Side-chain replacements in a nanobody directed at HPr

The target was the phosphocarrier protein HPr from Xenorhabdus: MIEYSVVVTAPSGLHTRPSAQLCNLAKTYNGTIEIISGDKSANLKSMFKIISMGIKSGMEVTIRVEGENEEEMAQSVVELIRNIKE

The starting nanobody, numbered sequentially along its chain, was: EVQLVESGGGLVQPGGSLRLSCAASGFAFNIMWFSWVRQAPGKGLEWIGRINPVDIADYNPSLESLVTISRDNSKNTLYLQMNSLRAEDTATYYCARGLFLGLGSYSSRNDYWGQGTTVTVSS

Folding the sequences together gives this model.
Amino acid sequence: MIEYSVVVTAPSGLHTRPSAQLCNLAKTYNGTIEIISGDKSANLKSMFKIISMGIKSGMEVTIRVEGENEEEMAQSVVELIRNIKE
Amino acid sequence: EVQLVESGGGLVQPGGSLRLSCAASGFAFNIMWFSWVRQAPGKGLEWIGRINPVDIADYNPSLESLVTISRDNSKNTLYLQMNSLRAEDTATYYCARGLFLGLGSYSSRNDYWGQGTTVTVSS
């Protein structure tokens, strides 16, 4: 199990399009992957649960990954979050 | 064992088009970021662009109108399409695995590189 934290830079936070990108990546992963913000968490494979977390620009989130290639997967997801421009 | 193998280079006339391939093996291709980089004779490395795991590409602004990066996760293959080639596009072209952050921002996380394929643009 590995955890990495990242600040959301997407101007609209993790709304529809950013959440879809994260979900599309997460669905390719066989292990478990979660996004955590404060007391809330969501399966990153569930787009609507990500949106319902209400994550806004400037918030810090933690990505938790468990499974095969968990380090590479966590780094890839964190980099996607860091580089979302919408 | 991680391997990246470029192919598709050769001699092409000015104004021509060429598609390079990068065949990958030995790792989970579908979750990785990739870059294309080139080196013209006597020059340093020039970043062409990168592609993330969900098929979104970022490009060197000076090359953006001439190149397209794509990937096929079912074939573990990365592609570079080049159009309207000029003599100045003569270079060795490399693919690399890792988190390359684009122009002006680098992650030193490009950990594996191919040996390159040479493109010559000449009459």
């Amino acid at each position: 199990m590995i955890e990495y934290s990242v600040v959301v830079t997407a101007p609209s936070g993790l709304h529809t399009r950013p959440s879809a990108q994260l979900c599309n990546l997460a669905k390719t992963y066989n292990g478990t992957i979660e996004i955590i913000s404060g007391d809330k968490s969501a399966n990153l494979k569930s787009m609507f649960k990500i949106i319902s977390m209400g994550i806004k620009s400037g918030m810090e989130v933690t990505i938790r990954v468990e499974g095969e290639n968990e380090e590479e997967m966590a780094q890839s997801v964190v980099e996607l979050i860091r580089n979302i421009k919408e | 064992e991680v391997q990246l193998v470029e192919s598709g280079g050769g001699l092409v006339q000015p104004g021509g088009s060429l598609r390079l391939s990068c065949a990958a093996s030995g790792f989970a291709f579908n979750i990785m970021w990739f870059s294309w980089v080139r080196q013209a004779p006597g020059k340093g490395l020039e970043w062409i662009g990168r592609i993330n795991p969900v098929d979104i590409a970022d490009y060197n602004p000076s090359l953006e109108s001439l190149v397209t990066i794509s990937r096929d996760n079912s074939k573990n293959t990365l592609y570079l399409q080049m159009n309207s080639l000029r003599a100045e596009d003569t270079a060795t072209y490399y693919c690399a695995r890792g988190l390359f952050l684009g122009l002006g921002s680098y992650s030193s996380r490009n950990d594996y590189w191919g040996q390159g394929t040479t493109v010559t643009v000449s009459s």

All structures and binding outcomes described here were predicted by computation, and none was measured.

1. Against the target, N30->W, I31->F and R109->L made for a worse predicted binder than the starting design, which remained the parent. In CDR1, W30 lay against target T28, Y29 and M73, and F31 added target N69 to the contacts of I31. However, binder M32 and L99 lost their packing with target E72 and E79, respectively, suggesting that the larger rings fitted at the expense of other contacts.

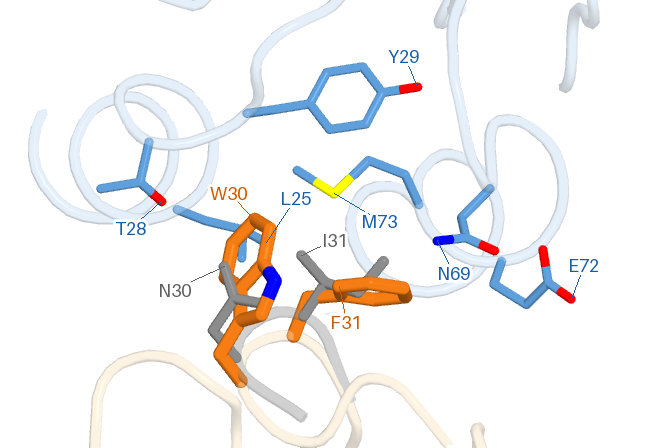
I31->F and N30->W near target T28, Y29, N69, E72 and M73, with old side chains gray, new ones orange and target residues blue. Dashes in these pictures mark polar contacts in a single prediction; the text counts only contacts that most of the models share.

2. In silico, the affinity of the P53->W, L99->Y and L101->E design declined sharply relative to the parent, and no reliable complex emerged. Binder P53 had rested on target L25, while L99 and, marginally, L101 had met target E79. Crowding by the rings or repulsion between glutamates may have been responsible.

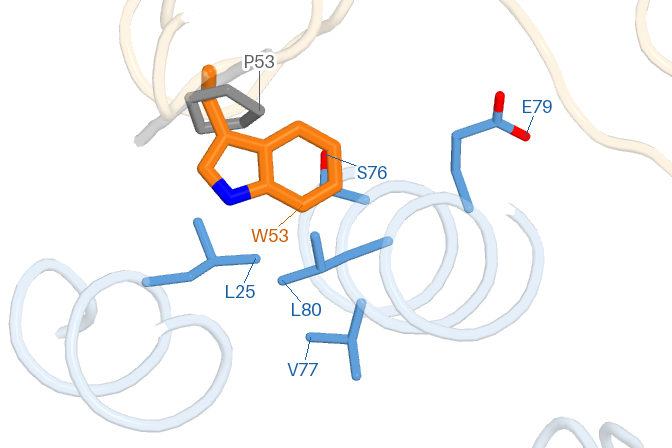
P53->W beside target L25, S76, E79 and L80.

3. With M32->R, F100->L and L101->S, the modelled bond with the target was stronger, and this design became the parent. R32 turned a packing contact with target E72 into a salt bridge. In CDR3, L100 settled against target Q75 and E79, whereas F100 had lacked a stable partner, and S101 formed a backbone hydrogen bond with target R82. The binder shifted, giving up the W33 hydrogen bond to target S76 and both the R50 salt bridge and L99 packing with target E79. The gains apparently outweighed these losses, although no single replacement could be credited.

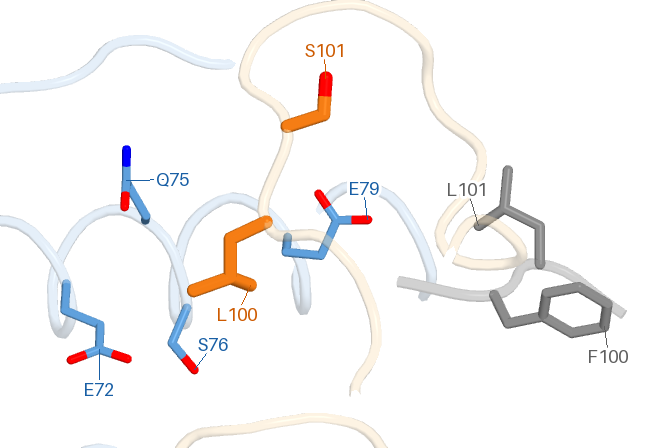
F100->L and L101->S near target Q75 and E79, with the old binder superimposed on the new pose.

4. For the R50->K, L100->N and G104->A design, predicted affinity fell far below the parent's. N100 kept target Q75 but lost E79, K50 only grazed target N83, and A104 lost a faint contact with target R82. Polar asparagine may have been a poor substitute for leucine against the hydrocarbon stems of the target's side chains.

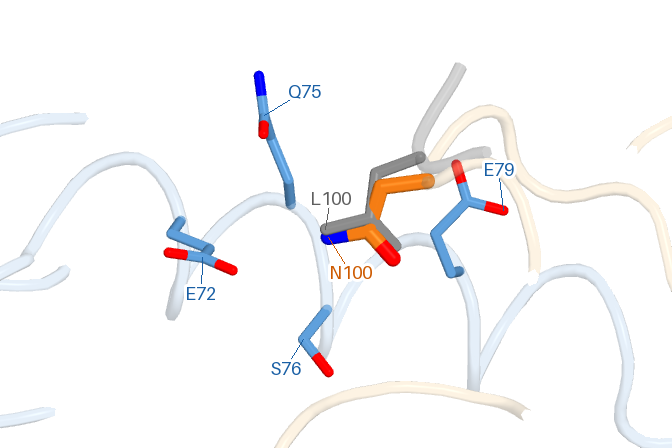
L100->N beside target E72, Q75, S76 and E79.

5. Against the target, L100->F, L103->S and S107->P made for an essentially unchanged binder in the model, so the parent was kept. F100 now spread across target E72, Q75, S76 and E79, a broader footprint than leucine's, without net benefit to the design. The light contacts lost by binder positions 103 and 107, with target R82 and E79, appeared to matter little.

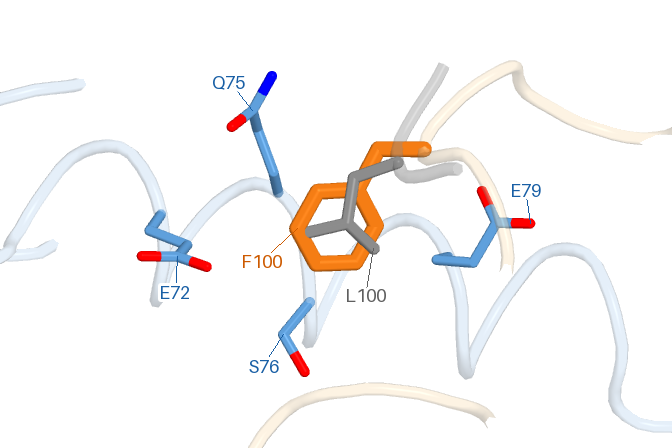
L100->F beside target E72, Q75, S76 and E79.

6. In silico, affinity with A28->H, N30->T and S101->Y declined relative to the parent. Y101 leaned on target Q75 but lacked serine's backbone hydrogen bond with target R82, perhaps because the ring repositioned the loop. H28 remained as peripheral as alanine, and T30 lost a slight contact with target T28.

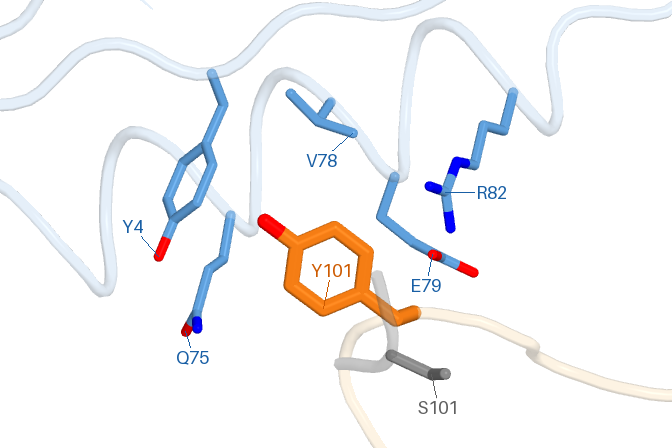
S101->Y among target Y4, Q75, E79 and R82.

7. In the I56->T, L100->N and G104->I design, the predicted bond with the target was much weaker than in the parent, and the binder could not be placed with confidence. L100 had covered target Q75 and E79, whereas I56 and G104 had only brushed target Q21 and R82. This repeated decline with N100 pointed to a need for a hydrophobic residue there, without isolating it.

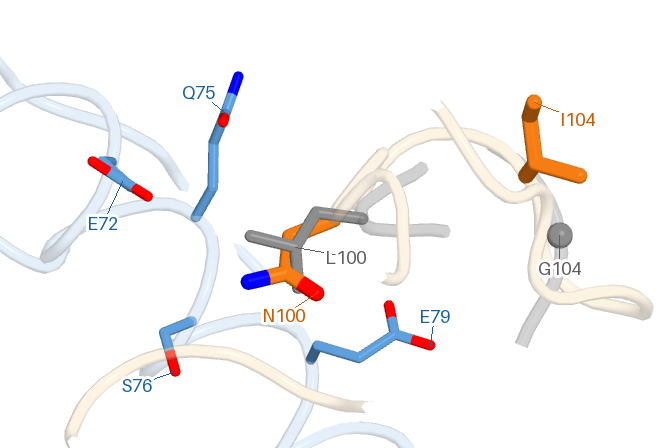
L100->N and G104->I with target E72, Q75, S76 and E79.

8. For the W33->F, G102->P and S105->P design, computed affinity improved, and it became the parent. The smaller F33 released target S76 but kept E79 and L80. Where glycine had only skimmed target R82, P102 made a backbone hydrogen bond with it and nestled against target Y4 and Q75, while P105 made no lasting contact. Binder R50 regained its salt bridge with target E79, and binder N52 hydrogen-bonded to target Q21 and met L80. Plausibly, the prolines stiffened CDR3 while the smaller ring let CDR2 approach.

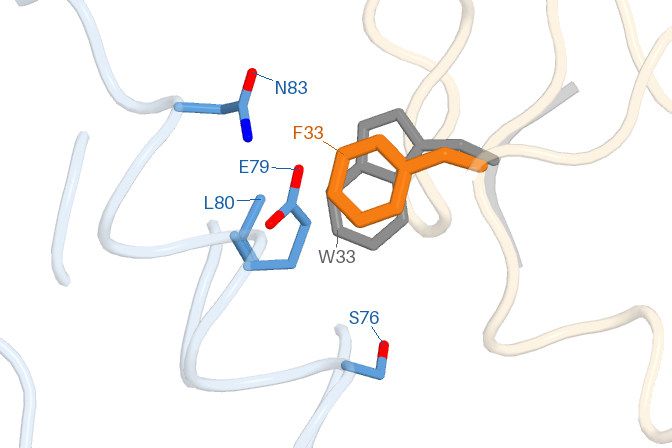
W33->F beside target S76, E79, L80 and N83.

9. Against the target, I31->Q, F33->I and R50->W made for a far worse predicted binder than the parent, with no dependable binding geometry. I31 had lain against target E72 and M73, F33 against target E79 and L80, and R50 had bonded with target E79 and N83. Losing a hydrophobic contact, a flat ring and a complementary charge together probably removed too much support.

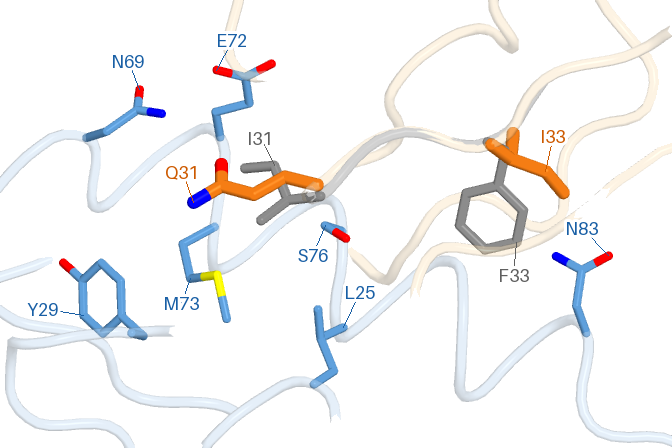
I31->Q and F33->I near target E72, M73 and S76, with the variant superimposed on the parent's pose.

10. In silico, the affinity of the I56->G, G98->E and S107->P design dropped below the parent's. G56 had no side chain to continue isoleucine's contact with target Q21, and E98 brought a negative charge close to target E79, a likely source of repulsion. Hydrogen bonds from binder N52 to target Q21 and from binder G104 to target R82 also disappeared.

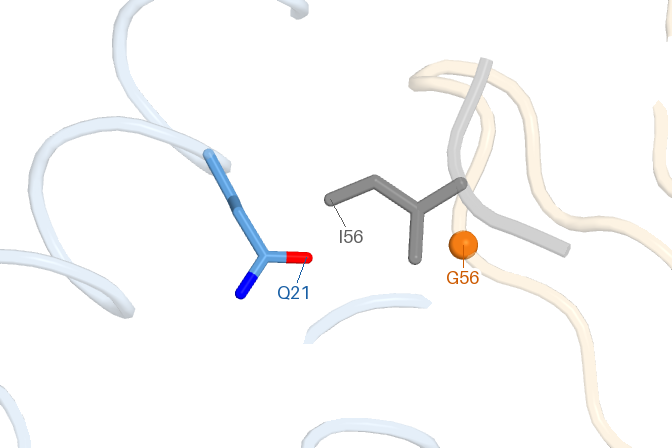
I56->G beside target Q21.

11. With F33->R, R50->K and Y106->L, the modelled bond with the target was weaker than in the parent. R33 took over the salt bridge with target E79 but abandoned L80, while K50 kept neither of arginine's bonds with target E79 and N83. Although L106 reached target N83, binder N52 lost target Q21 and L80. Relocating the charge seemingly did not compensate for uncovering that hydrophobic leucine.

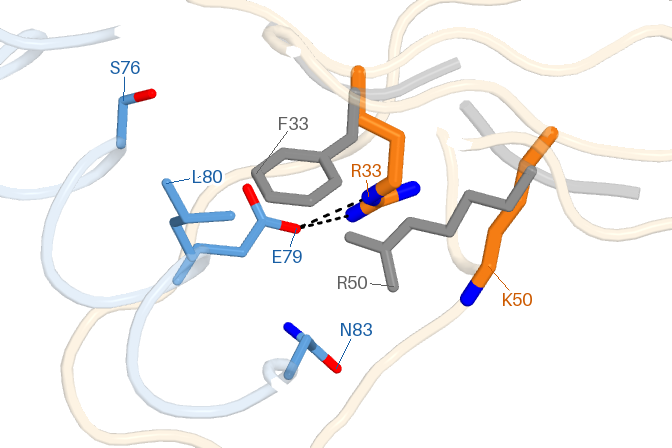
F33->R and R50->K near target E79, L80 and N83.

12. For the N52->R, V54->Y and P102->Y design, predicted affinity declined steeply from the parent's, and the arrangement of the complex was uncertain. N52 had engaged target Q21 and L80, V54 target Q21, N24 and L25, and P102 target Y4, Q75 and R82. Each new side chain was much larger, so these sites may have lacked room.

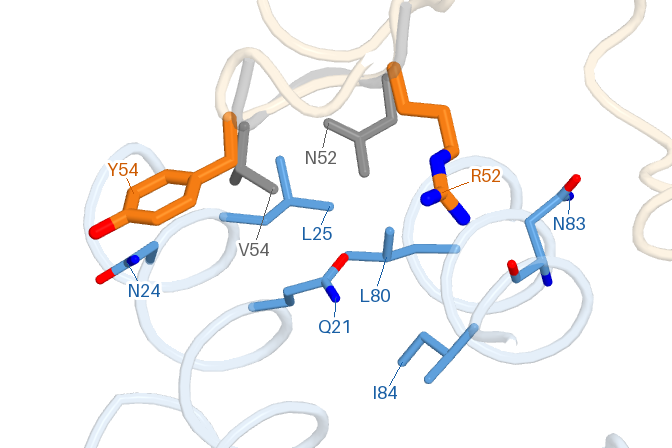
V54->Y and N52->R near target Q21, N24, L25 and L80, with the variant superimposed on the parent's pose.

13. Against the target, R50->N, G104->D and Y106->S made for a much poorer computed binder than the parent. None of the new residues held a steady contact. Short, neutral N50 could not reproduce arginine's salt bridge with target E79 and also lost N83, while D104 forfeited the backbone hydrogen bond with target R82. Binder L100 came away from target Q75, S76 and E79, suggesting a wider disturbance of CDR3.

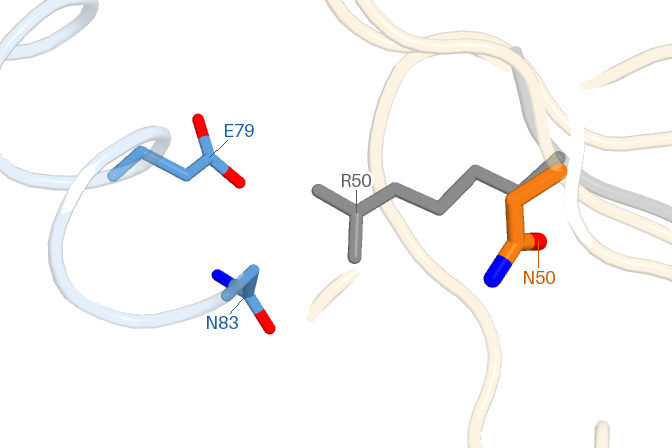
R50->N beside target E79 and N83.

14. In silico, affinity with R32->L, L100->D and P102->L declined greatly relative to the parent. L32 still touched target E72 but could not pair with its charge, and D100 and L102 both disengaged. Binder F33 and N52 lost target L80, although binder R109 gained a salt bridge with target E79. Aspartate was probably ill suited to a helix already carrying these glutamates.

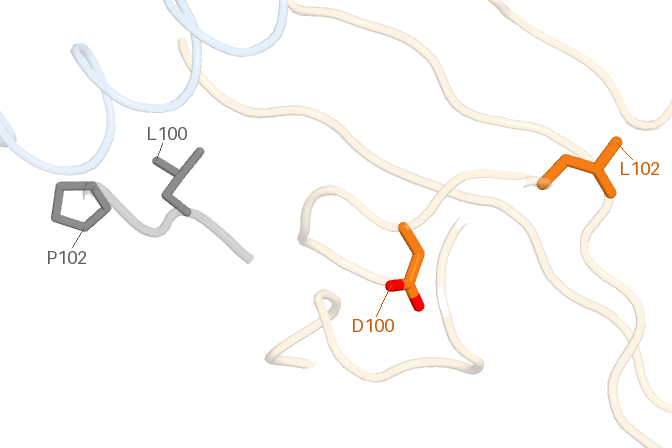
L100->D and P102->L, with the old binder superimposed on the new pose and no target residue near enough to draw.

15. In the F33->K, V54->H and Y106->P design, the expected bond with the target was far weaker than in the parent, and no trustworthy pose was obtained. F33 had covered target E79 and L80, and V54 had fitted against target Q21, N24 and L25. Charged lysine and larger, more polar histidine may have matched those leucine-containing patches poorly.

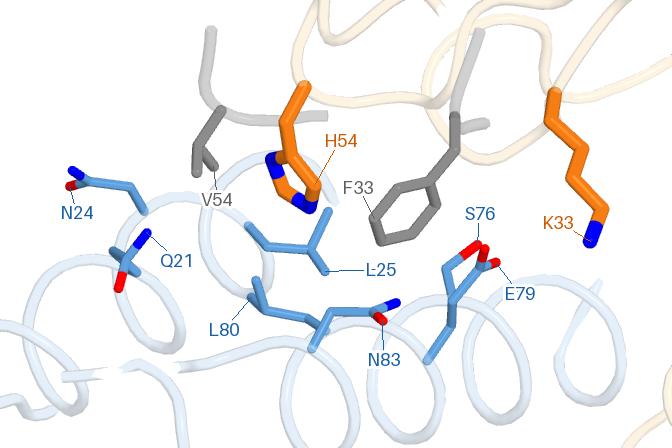
V54->H and F33->K near target Q21, N24, L25, E79 and L80.

16. For the L100->F, Y106->P and S108->G design, predicted affinity held about steady, and the parent was retained. F100 added target E72 to leucine's contacts with target Q75, S76 and E79, while P106 and G108 had no stable partners. The tolerance of P106 here suggested that the decline in design 15 arose mainly at binder position 33, 54 or both.

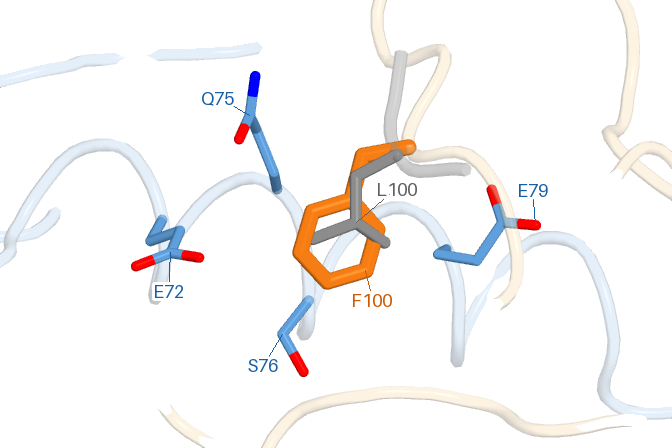
L100->F with target E72, Q75, S76 and E79.

Design 8 was the best overall, with a confidently modelled interface and far better predicted binding than the start. It carried M32->R, W33->F, F100->L, L101->S, G102->P and S105->P, giving the sequence: EVQLVESGGGLVQPGGSLRLSCAASGFAFNIRFFSWVRQAPGKGLEWIGRINPVDIADYNPSLESLVTISRDNSKNTLYLQMNSLRAEDTATYYCARGLLSPLGPYSSRNDYWGQGTTVTVSS

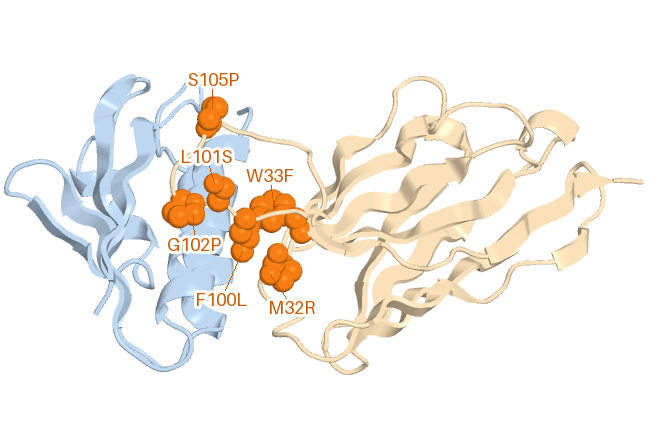
The whole final complex, with the target pale blue, the binder pale orange and side chains differing from the start as orange spheres.

The predictions favored a binder that met the target's acidic helix with both positive charge and hydrophobic packing, although the grouped replacements left each position's role an inference. Arginines at binder positions 32 and 50 paired with target E72 and E79. Binder I31 covered target E72 and M73, aromatic F33 covered target E79 and L80, and either leucine or phenylalanine at binder position 100 lay across target Q75, S76 and E79. On one flank, binder N52, P53, V54 and I56 fitted the patch around target Q21, N24 and L25. On the other, compact S101, P102 and G104 in the binder supported backbone hydrogen bonds with target R82.

The predictions disfavored designs with acidic residues near target E79, polar residues at binder position 100, nonaromatic residues at 33 or a replacement for R50. They also argued against added bulk at binder positions 30, 31, 52 to 54, 101, 102 and 104, even where it brought new contacts.